Engineer: The target is a LuxR-type helix-turn-helix domain protein from Bacteroidota: MNREKDVVPSIMGIDTQDIKMIELIAEGRTYSEISEELKVKPSKVETLRKLLISKTRTRNTASLVSFAYRYGLLKV

The starting antibody Fv is: VH: QVQLVQSGAEVKKPGASVKLSCKASGYTFTSASMHWVRQAPGQSLEWLGWILILNGNTQYSQKFQDRVTITRDTSARTSYMELSSLRSGDTAVYFCARFSLNPLLLPLDYWGKGTLVTVSS VL: DIQMTQSPDSLAVSLGERATINCKSSQSLLYNDNGDSLLAWYQQKPGQPPKVLIYWGSTRASGVPDRFSASGSGTDFTLTISSLQAADVAVYYCHQSHQPRHTFGQGTKVEIK

Predicted complex (target, then binder):
Amino acid sequence: MNREKDVVPSIMGIDTQDIKMIELIAEGRTYSEISEELKVKPSKVETLRKLLISKTRTRNTASLVSFAYRYGLLKV
Amino acid sequence: QVQLVQSGAEVKKPGASVKLSCKASGYTFTSASMHWVRQAPGQSLEWLGWILILNGNTQYSQKFQDRVTITRDTSARTSYMELSSLRSGDTAVYFCARFSLNPLLLPLDYWGKGTLVTVSS
Amino acid sequence: DIQMTQSPDSLAVSLGERATINCKSSQSLLYNDNGDSLLAWYQQKPGQPPKVLIYWGSTRASGVPDRFSASGSGTDFTLTISSLQAADVAVYYCHQSHQPRHTFGQGTKVEIK
């Protein structure tokens, strides 16, 4: 009966909130808009972004978005 | 203790479709993608496509994109691969394999035993 | 799509001798500026599914003996078996995950001479 554990990291510490943040970044949303949508402090948005770059071994925000499309986390 | 259990062998006539299943256990099903790979007797491995279990997004081989459909049922922890318009050249063993999206790994790390599909007239 | 070409197609090596398998990609497989390449090697014995040996171009998977090593970056990759054993008779495949559409090399059959 454990169809979904959205609060548990779903891909090696990249949970559904992280995927939503990558989606908002790809849509061109500002950090303030991301902060509001995810209901986290603006300083937390920067922290989460840096962690995602580290987790994915990507170089920056642009390559993080590329990673997401490469492996299907986002779809055009 | 990761296991991928595949459905049994199939015999089909040309023009038919086949739908194979791959049931996963021993890991969080939504944490990875499932790939389908085939191998005709005595031939090389041939990649068919993947599905990201979390969201259902797929990518298909250019050669097979018009005939292959990969799906999943998250509650059943099962991925399916359907190949339509079968021809004798589709006779092969069809494998499912887990692709870990952990950036420290990124290989096809666990494979099912394969399902033989025979297409004969 | 990225073409993966292995050489040779088959290889006969005496027990205890070195086996060398090459894989060349039509495009760079570099993931980042650190030299990481999205290239893996698999071993397949008759009647069995493939088993991963190497990923990230040169990282040995858990439980794989250290006689297996791999090198290369970008487009040119090598798998080496330093001292061939009977258990190493198999077909070896390289595999790229650099593009959304994956590809395998055609395989290299390794036999005992």

How does it sit?

Analyst: All structures and binding effects here are computed predictions, with no laboratory measurement behind them. Numbering is sequential along each chain; H: and L: mark heavy and light, and target residues have no prefix. CDR-H2 lies against G72 and L73, CDR-H3 reaches I11, Y71 and R57, CDR-L1 forms salt bridges with R57 and R59, and CDR-L3 meets R70 and Y71.

Engineer: What does L:N32Q/L:W56Q do?

Analyst: The modelled interaction gets weaker. L:Q32 reaches T58, where asparagine only grazed R57, but L:Q56 gives up the tryptophan's packing on R57. Either edit could be responsible.

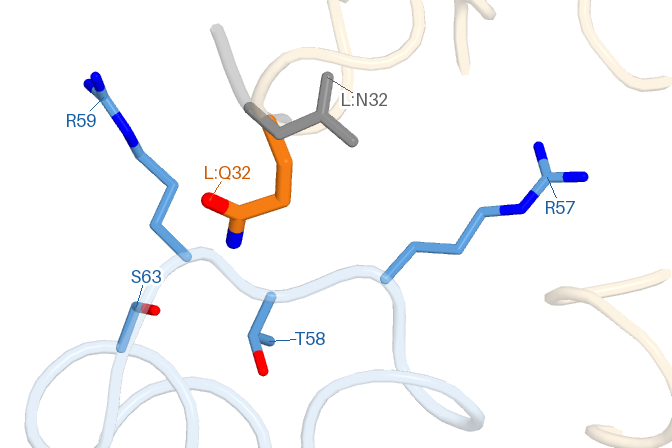
L:N32Q beside R57, T58 and R59, with the old side chain gray, the new one orange and target residues blue. Throughout, dashed lines are the polar contacts of just the one model drawn; the discussion ignores those that don't recur across predictions.

Engineer: And H:S31I/H:N57K/L:L38I?

Analyst: Predicted binding is far weaker, with no reliable placement on the target. H:S31 and L:L38 were marginal contacts, whereas H:N57 hydrogen-bonded to the G72 backbone and lay against K75. A lysine there may repel K75.

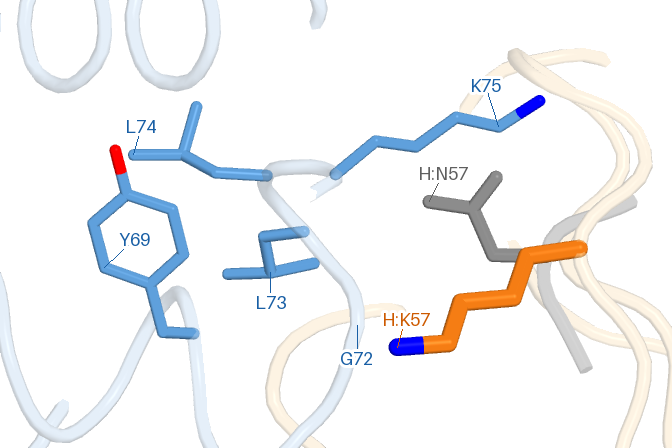
H:N57K with G72, L73 and K75.

Engineer: What about L:Y31F, in CDR-L1?

Analyst: It weakens the modelled interaction. The ring still rests on R57 and F67, but the hydrogen bond to the T56 backbone goes with the hydroxyl, suggesting that this polar tip matters.

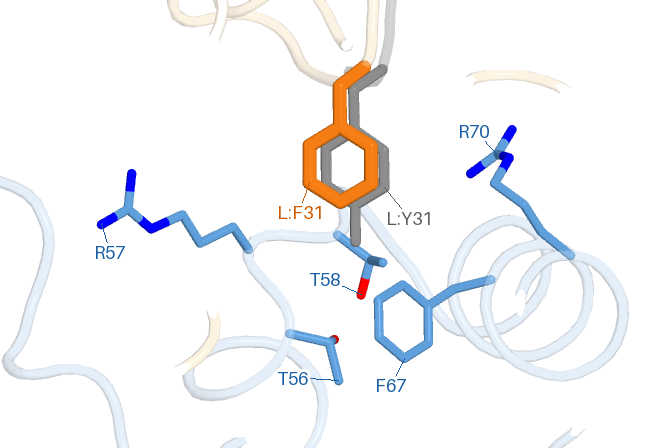
L:Y31F near T56, R57 and F67, with the old binder laid onto the new pose.

Engineer: How does H:L52V/H:N57K/H:L106Y fare?

Analyst: The modelled interaction is much weaker, and the pose is uncertain. Valine shortens a side chain that covered I11, G72 and L73, while tyrosine adds bulk near Y71. Both mutants without a dependable pose share H:N57K, making it a suspect, though it is never isolated.

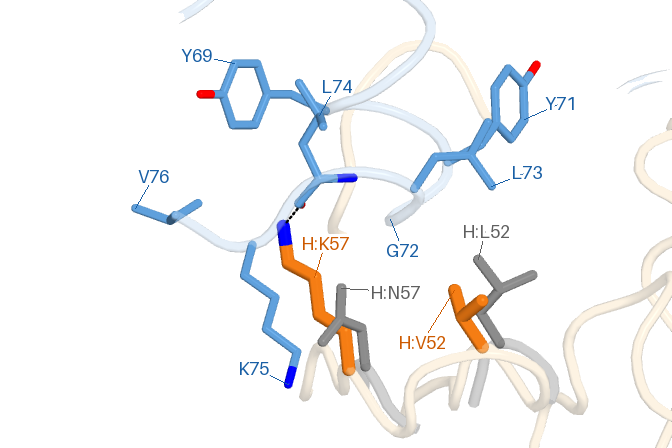
H:N57K/H:L52V around G72, L73 and K75.

Engineer: What happens with L:D33S?

Analyst: Predicted binding weakens. Serine is short and neutral, so the salt bridge to R59 disappears, the likely cause. The pose also moves, and H:L101 leaves I11.

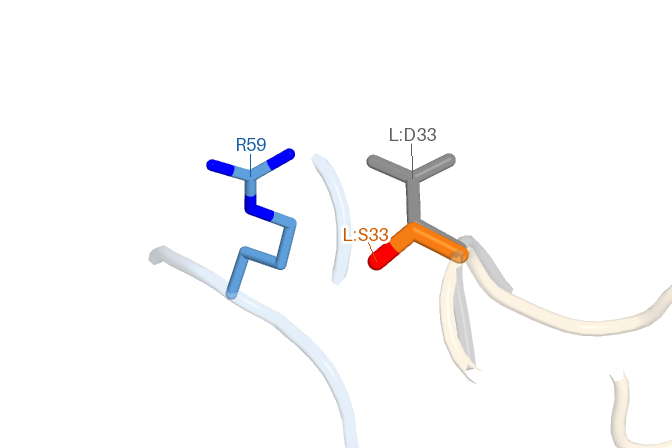
L:D33S beside R59, with the old binder overlaid on the new pose.

Engineer: And H:T30N/L:D36Y/L:H98E?

Analyst: The modelled interaction weakens. H:T30 had little contact to lose. In a shifted pose, L:E98 keeps the backbone bond to R70 and adds a salt bridge, but L:Y36 forfeits the one to R57. The new charge pair apparently cannot offset the other changes.

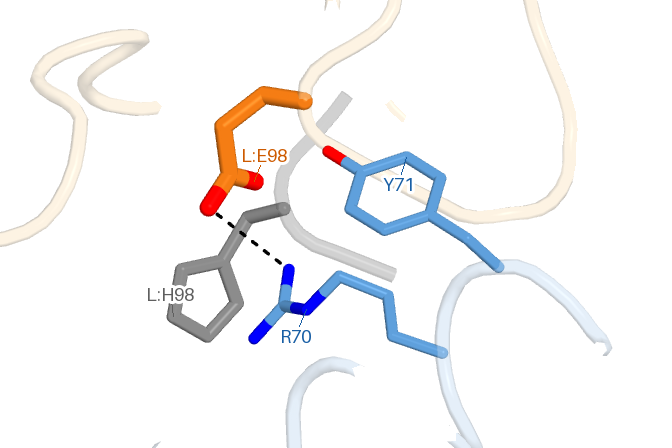
L:H98E with R70 and Y71.

Engineer: What does L:D36P do alone?

Analyst: It gives a weaker modelled interaction. Proline cannot pair with R57 and may constrain CDR-L1. Both replacements of L:D36 lose that salt bridge, which suggests the charge is useful.

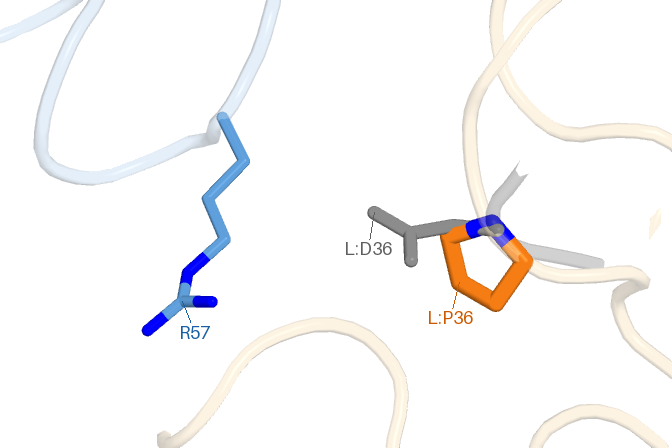
L:D36P beside R57.

Engineer: How about L:W56L, in CDR-L2?

Analyst: The modelled interaction gets stronger, and this mutant becomes the incumbent. Leucine only brushes R57, where tryptophan packed, while L:Y31 gains contact with T58. A smaller hydrophobic group may let CDR-L1 settle, though the contacts hardly explain the gain.

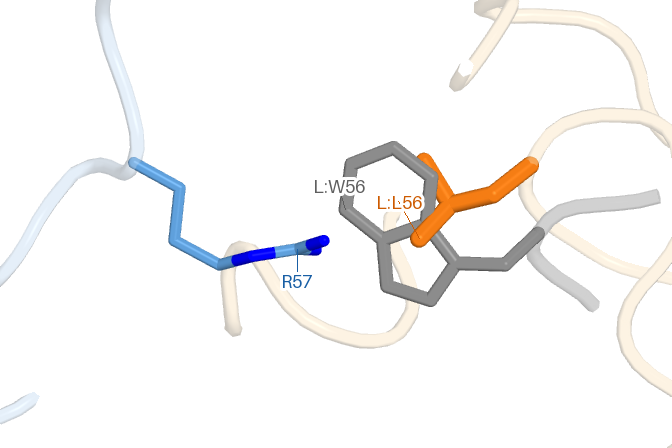
L:W56L beside R57.

Engineer: On that background, what about H:L52Y/H:L101F?

Analyst: Predicted binding strengthens, so both edits carry forward. The pose shifts, and H:Y52 adds I19 to its contacts with G72 and L73. H:F101 keeps Y71, adds L73 and makes a backbone-to-backbone hydrogen bond with I14. Larger rings plausibly fill this hydrophobic surface better, even though H:P103 lets go of R57.

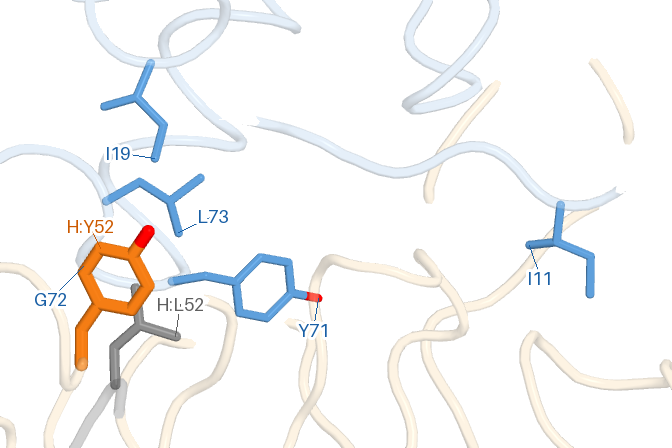
H:L52Y among I19, G72 and L73.

Engineer: And L:H102Q, in CDR-L3?

Analyst: The modelled interaction is essentially unchanged, so the incumbent stays. Histidine and glutamine both just skim Y71, so probably little depends on either.

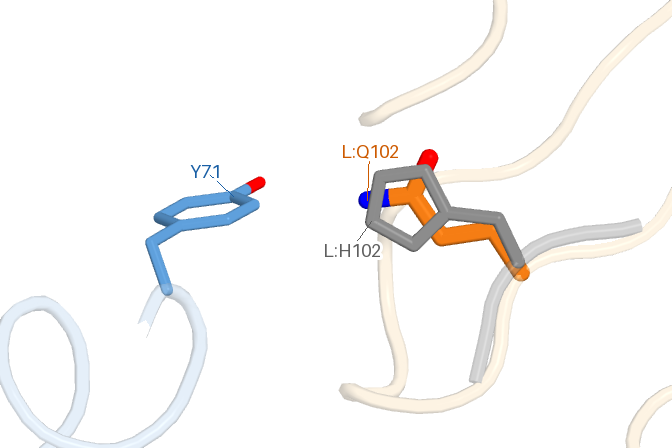
L:H102Q near Y71.

Engineer: What comes of H:Y52L/H:L105T?

Analyst: Predicted binding holds level, and neither edit is kept. As the pose moves, H:L52 trades I19 for I11, which H:F101 also reaches. Neither residue at H:105 makes lasting contact. Since the tyrosine seems dispensable, H:L101F probably supplied the earlier gain.

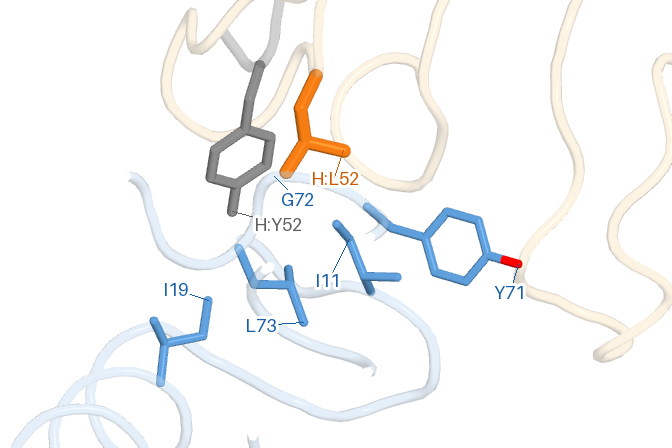
H:Y52L with I11, I19, G72 and L73.

Engineer: What about L:N32D/L:S97Y?

Analyst: The modelled interaction becomes far weaker. In the incumbent, L:N32 hydrogen-bonds to the R57 backbone, and aspartate, lacking the amide donor, loses that contact. L:Y97 keeps its backbone bond to Y71 but loses serine's additional hydrogen bond. Both losses may contribute.

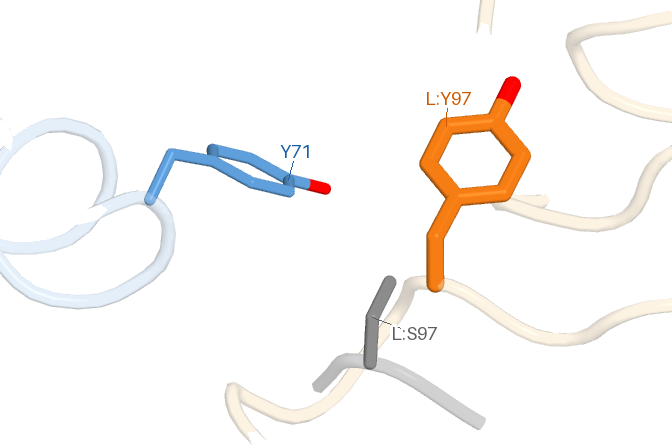
L:S97Y beside Y71.

Engineer: And H:Y52L/H:L104F/L:Q99S?

Analyst: This strengthens the modelled interaction and gives a new incumbent. H:F104 spans M12, T56 and R57, where leucine met I14 and T56. The pose shifts, bringing H:L52 and H:F101 onto I11 and H:F101 onto M12. L:99 stays off the target. The new ring is a plausible cause, but it is not isolated.

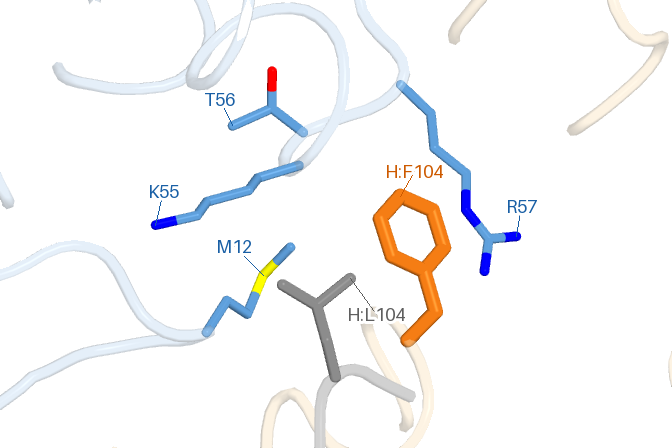
H:L104F against M12, T56 and R57, with the old binder superposed on the new pose.

Engineer: What does H:T58V do?

Analyst: It leaves predicted binding about the same and is not kept. This CDR-H2 threonine only grazes K75, and the similarly sized valine has no persistent contact.

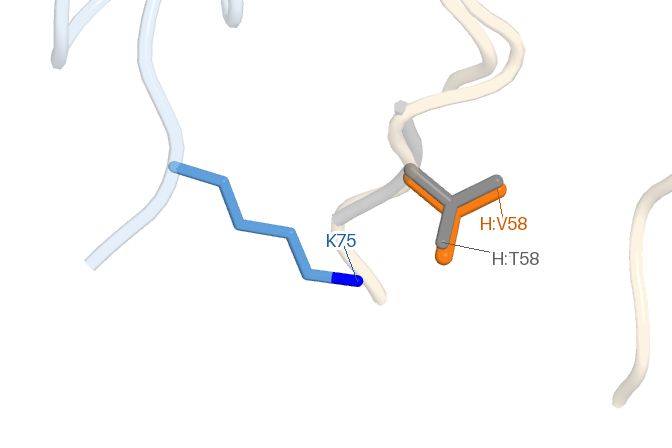
H:T58V near K75.

Engineer: How does H:F101Y/H:L105T/L:D33E fare?

Analyst: The modelled interaction is much weaker. H:Y101 retains I11, M12 and Y71, and L:E33 retains the R59 salt bridge. But H:T105 loses the Y71 packing that leucine makes in this incumbent, and H:F104 leaves T56. A hydroxyl among hydrophobic neighbours may also be costly, though the contacts only partly explain such a drop.

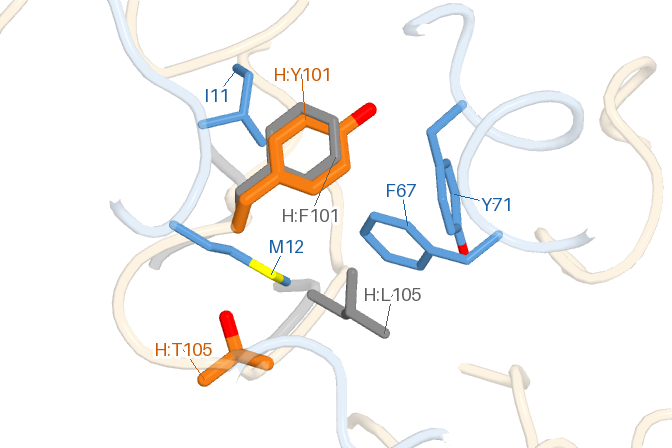
H:F101Y/H:L105T with I11, M12 and Y71.

Engineer: And H:F101L/H:F104L/L:L38V?

Analyst: Predicted binding gets far weaker. Neither leucine reaches M12, H:L104 also loses T56, and L:V38 no longer packs against R70. Neighbouring CDR-H3 residues pick up contacts, but apparently cannot make up for these smaller side chains.

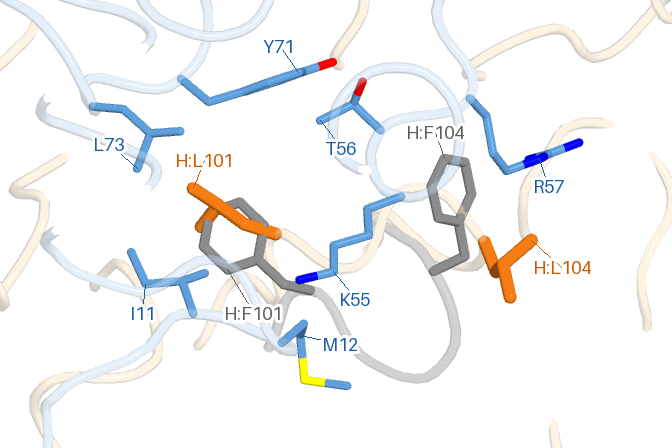
H:F101L/H:F104L around I11, M12, T56 and R57.

Engineer: What about H:F101I/H:F104D/L:S97F?

Analyst: The result is a much weaker modelled interaction. H:I101 keeps only Y71, and H:D104 scarcely meets R57 despite its opposite charge. L:F97 gains a backbone bond to Y71, but the lost hydrophobic coverage probably outweighs it.

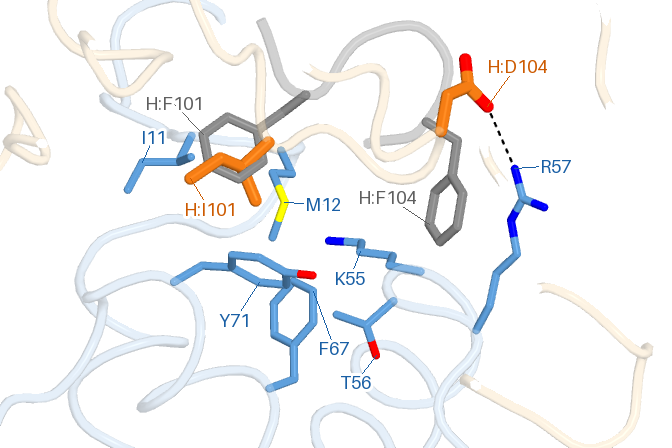
H:F101I/H:F104D near M12, T56, R57 and Y71.

Engineer: And H:T30V/H:S31R/H:F99V?

Analyst: The modelled interaction weakens sharply. The two CDR-H1 positions make at most glancing contact before and after, while H:V99 loses the ring's packing on Y71. The pose shifts, pulling H:L52 and H:F101 off I11. Either the lost ring or the bulky arginine could drive that.

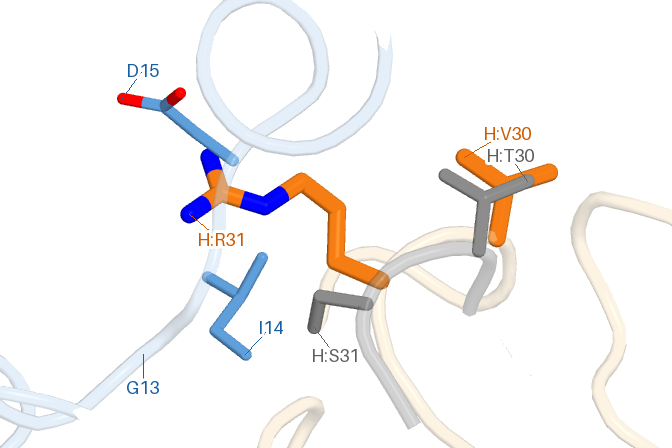
H:S31R/H:T30V near G13, I14 and D15, with the old binder laid onto the new pose.

Engineer: Which design is best overall?

Analyst: The incumbent, which differs from the start by H:L101F/H:L104F/L:W56L/L:Q99S. Its predicted binding is far stronger than the start's, and its interface is confidently modelled: VH: QVQLVQSGAEVKKPGASVKLSCKASGYTFTSASMHWVRQAPGQSLEWLGWILILNGNTQYSQKFQDRVTITRDTSARTSYMELSSLRSGDTAVYFCARFSFNPFLLPLDYWGKGTLVTVSS VL: DIQMTQSPDSLAVSLGERATINCKSSQSLLYNDNGDSLLAWYQQKPGQPPKVLIYLGSTRASGVPDRFSASGSGTDFTLTISSLQAADVAVYYCHQSHSPRHTFGQGTKVEIK

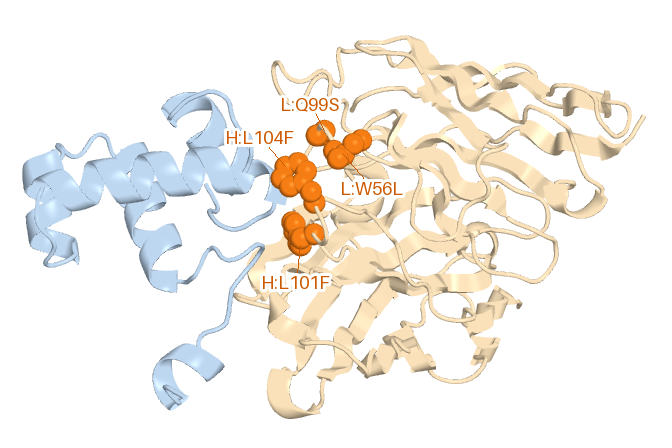
The final complex, with the target pale blue, the binder pale orange and side chains that differ from the start as orange spheres.

Engineer: So what does this target want from a binder?

Analyst: The predictions favor hydrophobic coverage of I11, M12 and Y71, with phenylalanine at H:101 and H:104, supported by H:W50, H:F99 and H:L105. H:52 accepts leucine or tyrosine, and L:56 does better with leucine than tryptophan.

Around that core, they favor hydrogen bonds to exposed backbone: H:N55 and H:N57 to G72, L:Y31 to T56, and L:N32 to R57. An acid at L:33 suits R59, and L:D36 seems worth keeping, although its R57 salt bridge is seen in the starting pose rather than the final one.

Avoid removing those polar groups. Shrinking the CDR-H3 rings or making them polar, placing lysine at H:57 and putting an aromatic at L:97 also look unfavorable, though that evidence comes only from combined edits.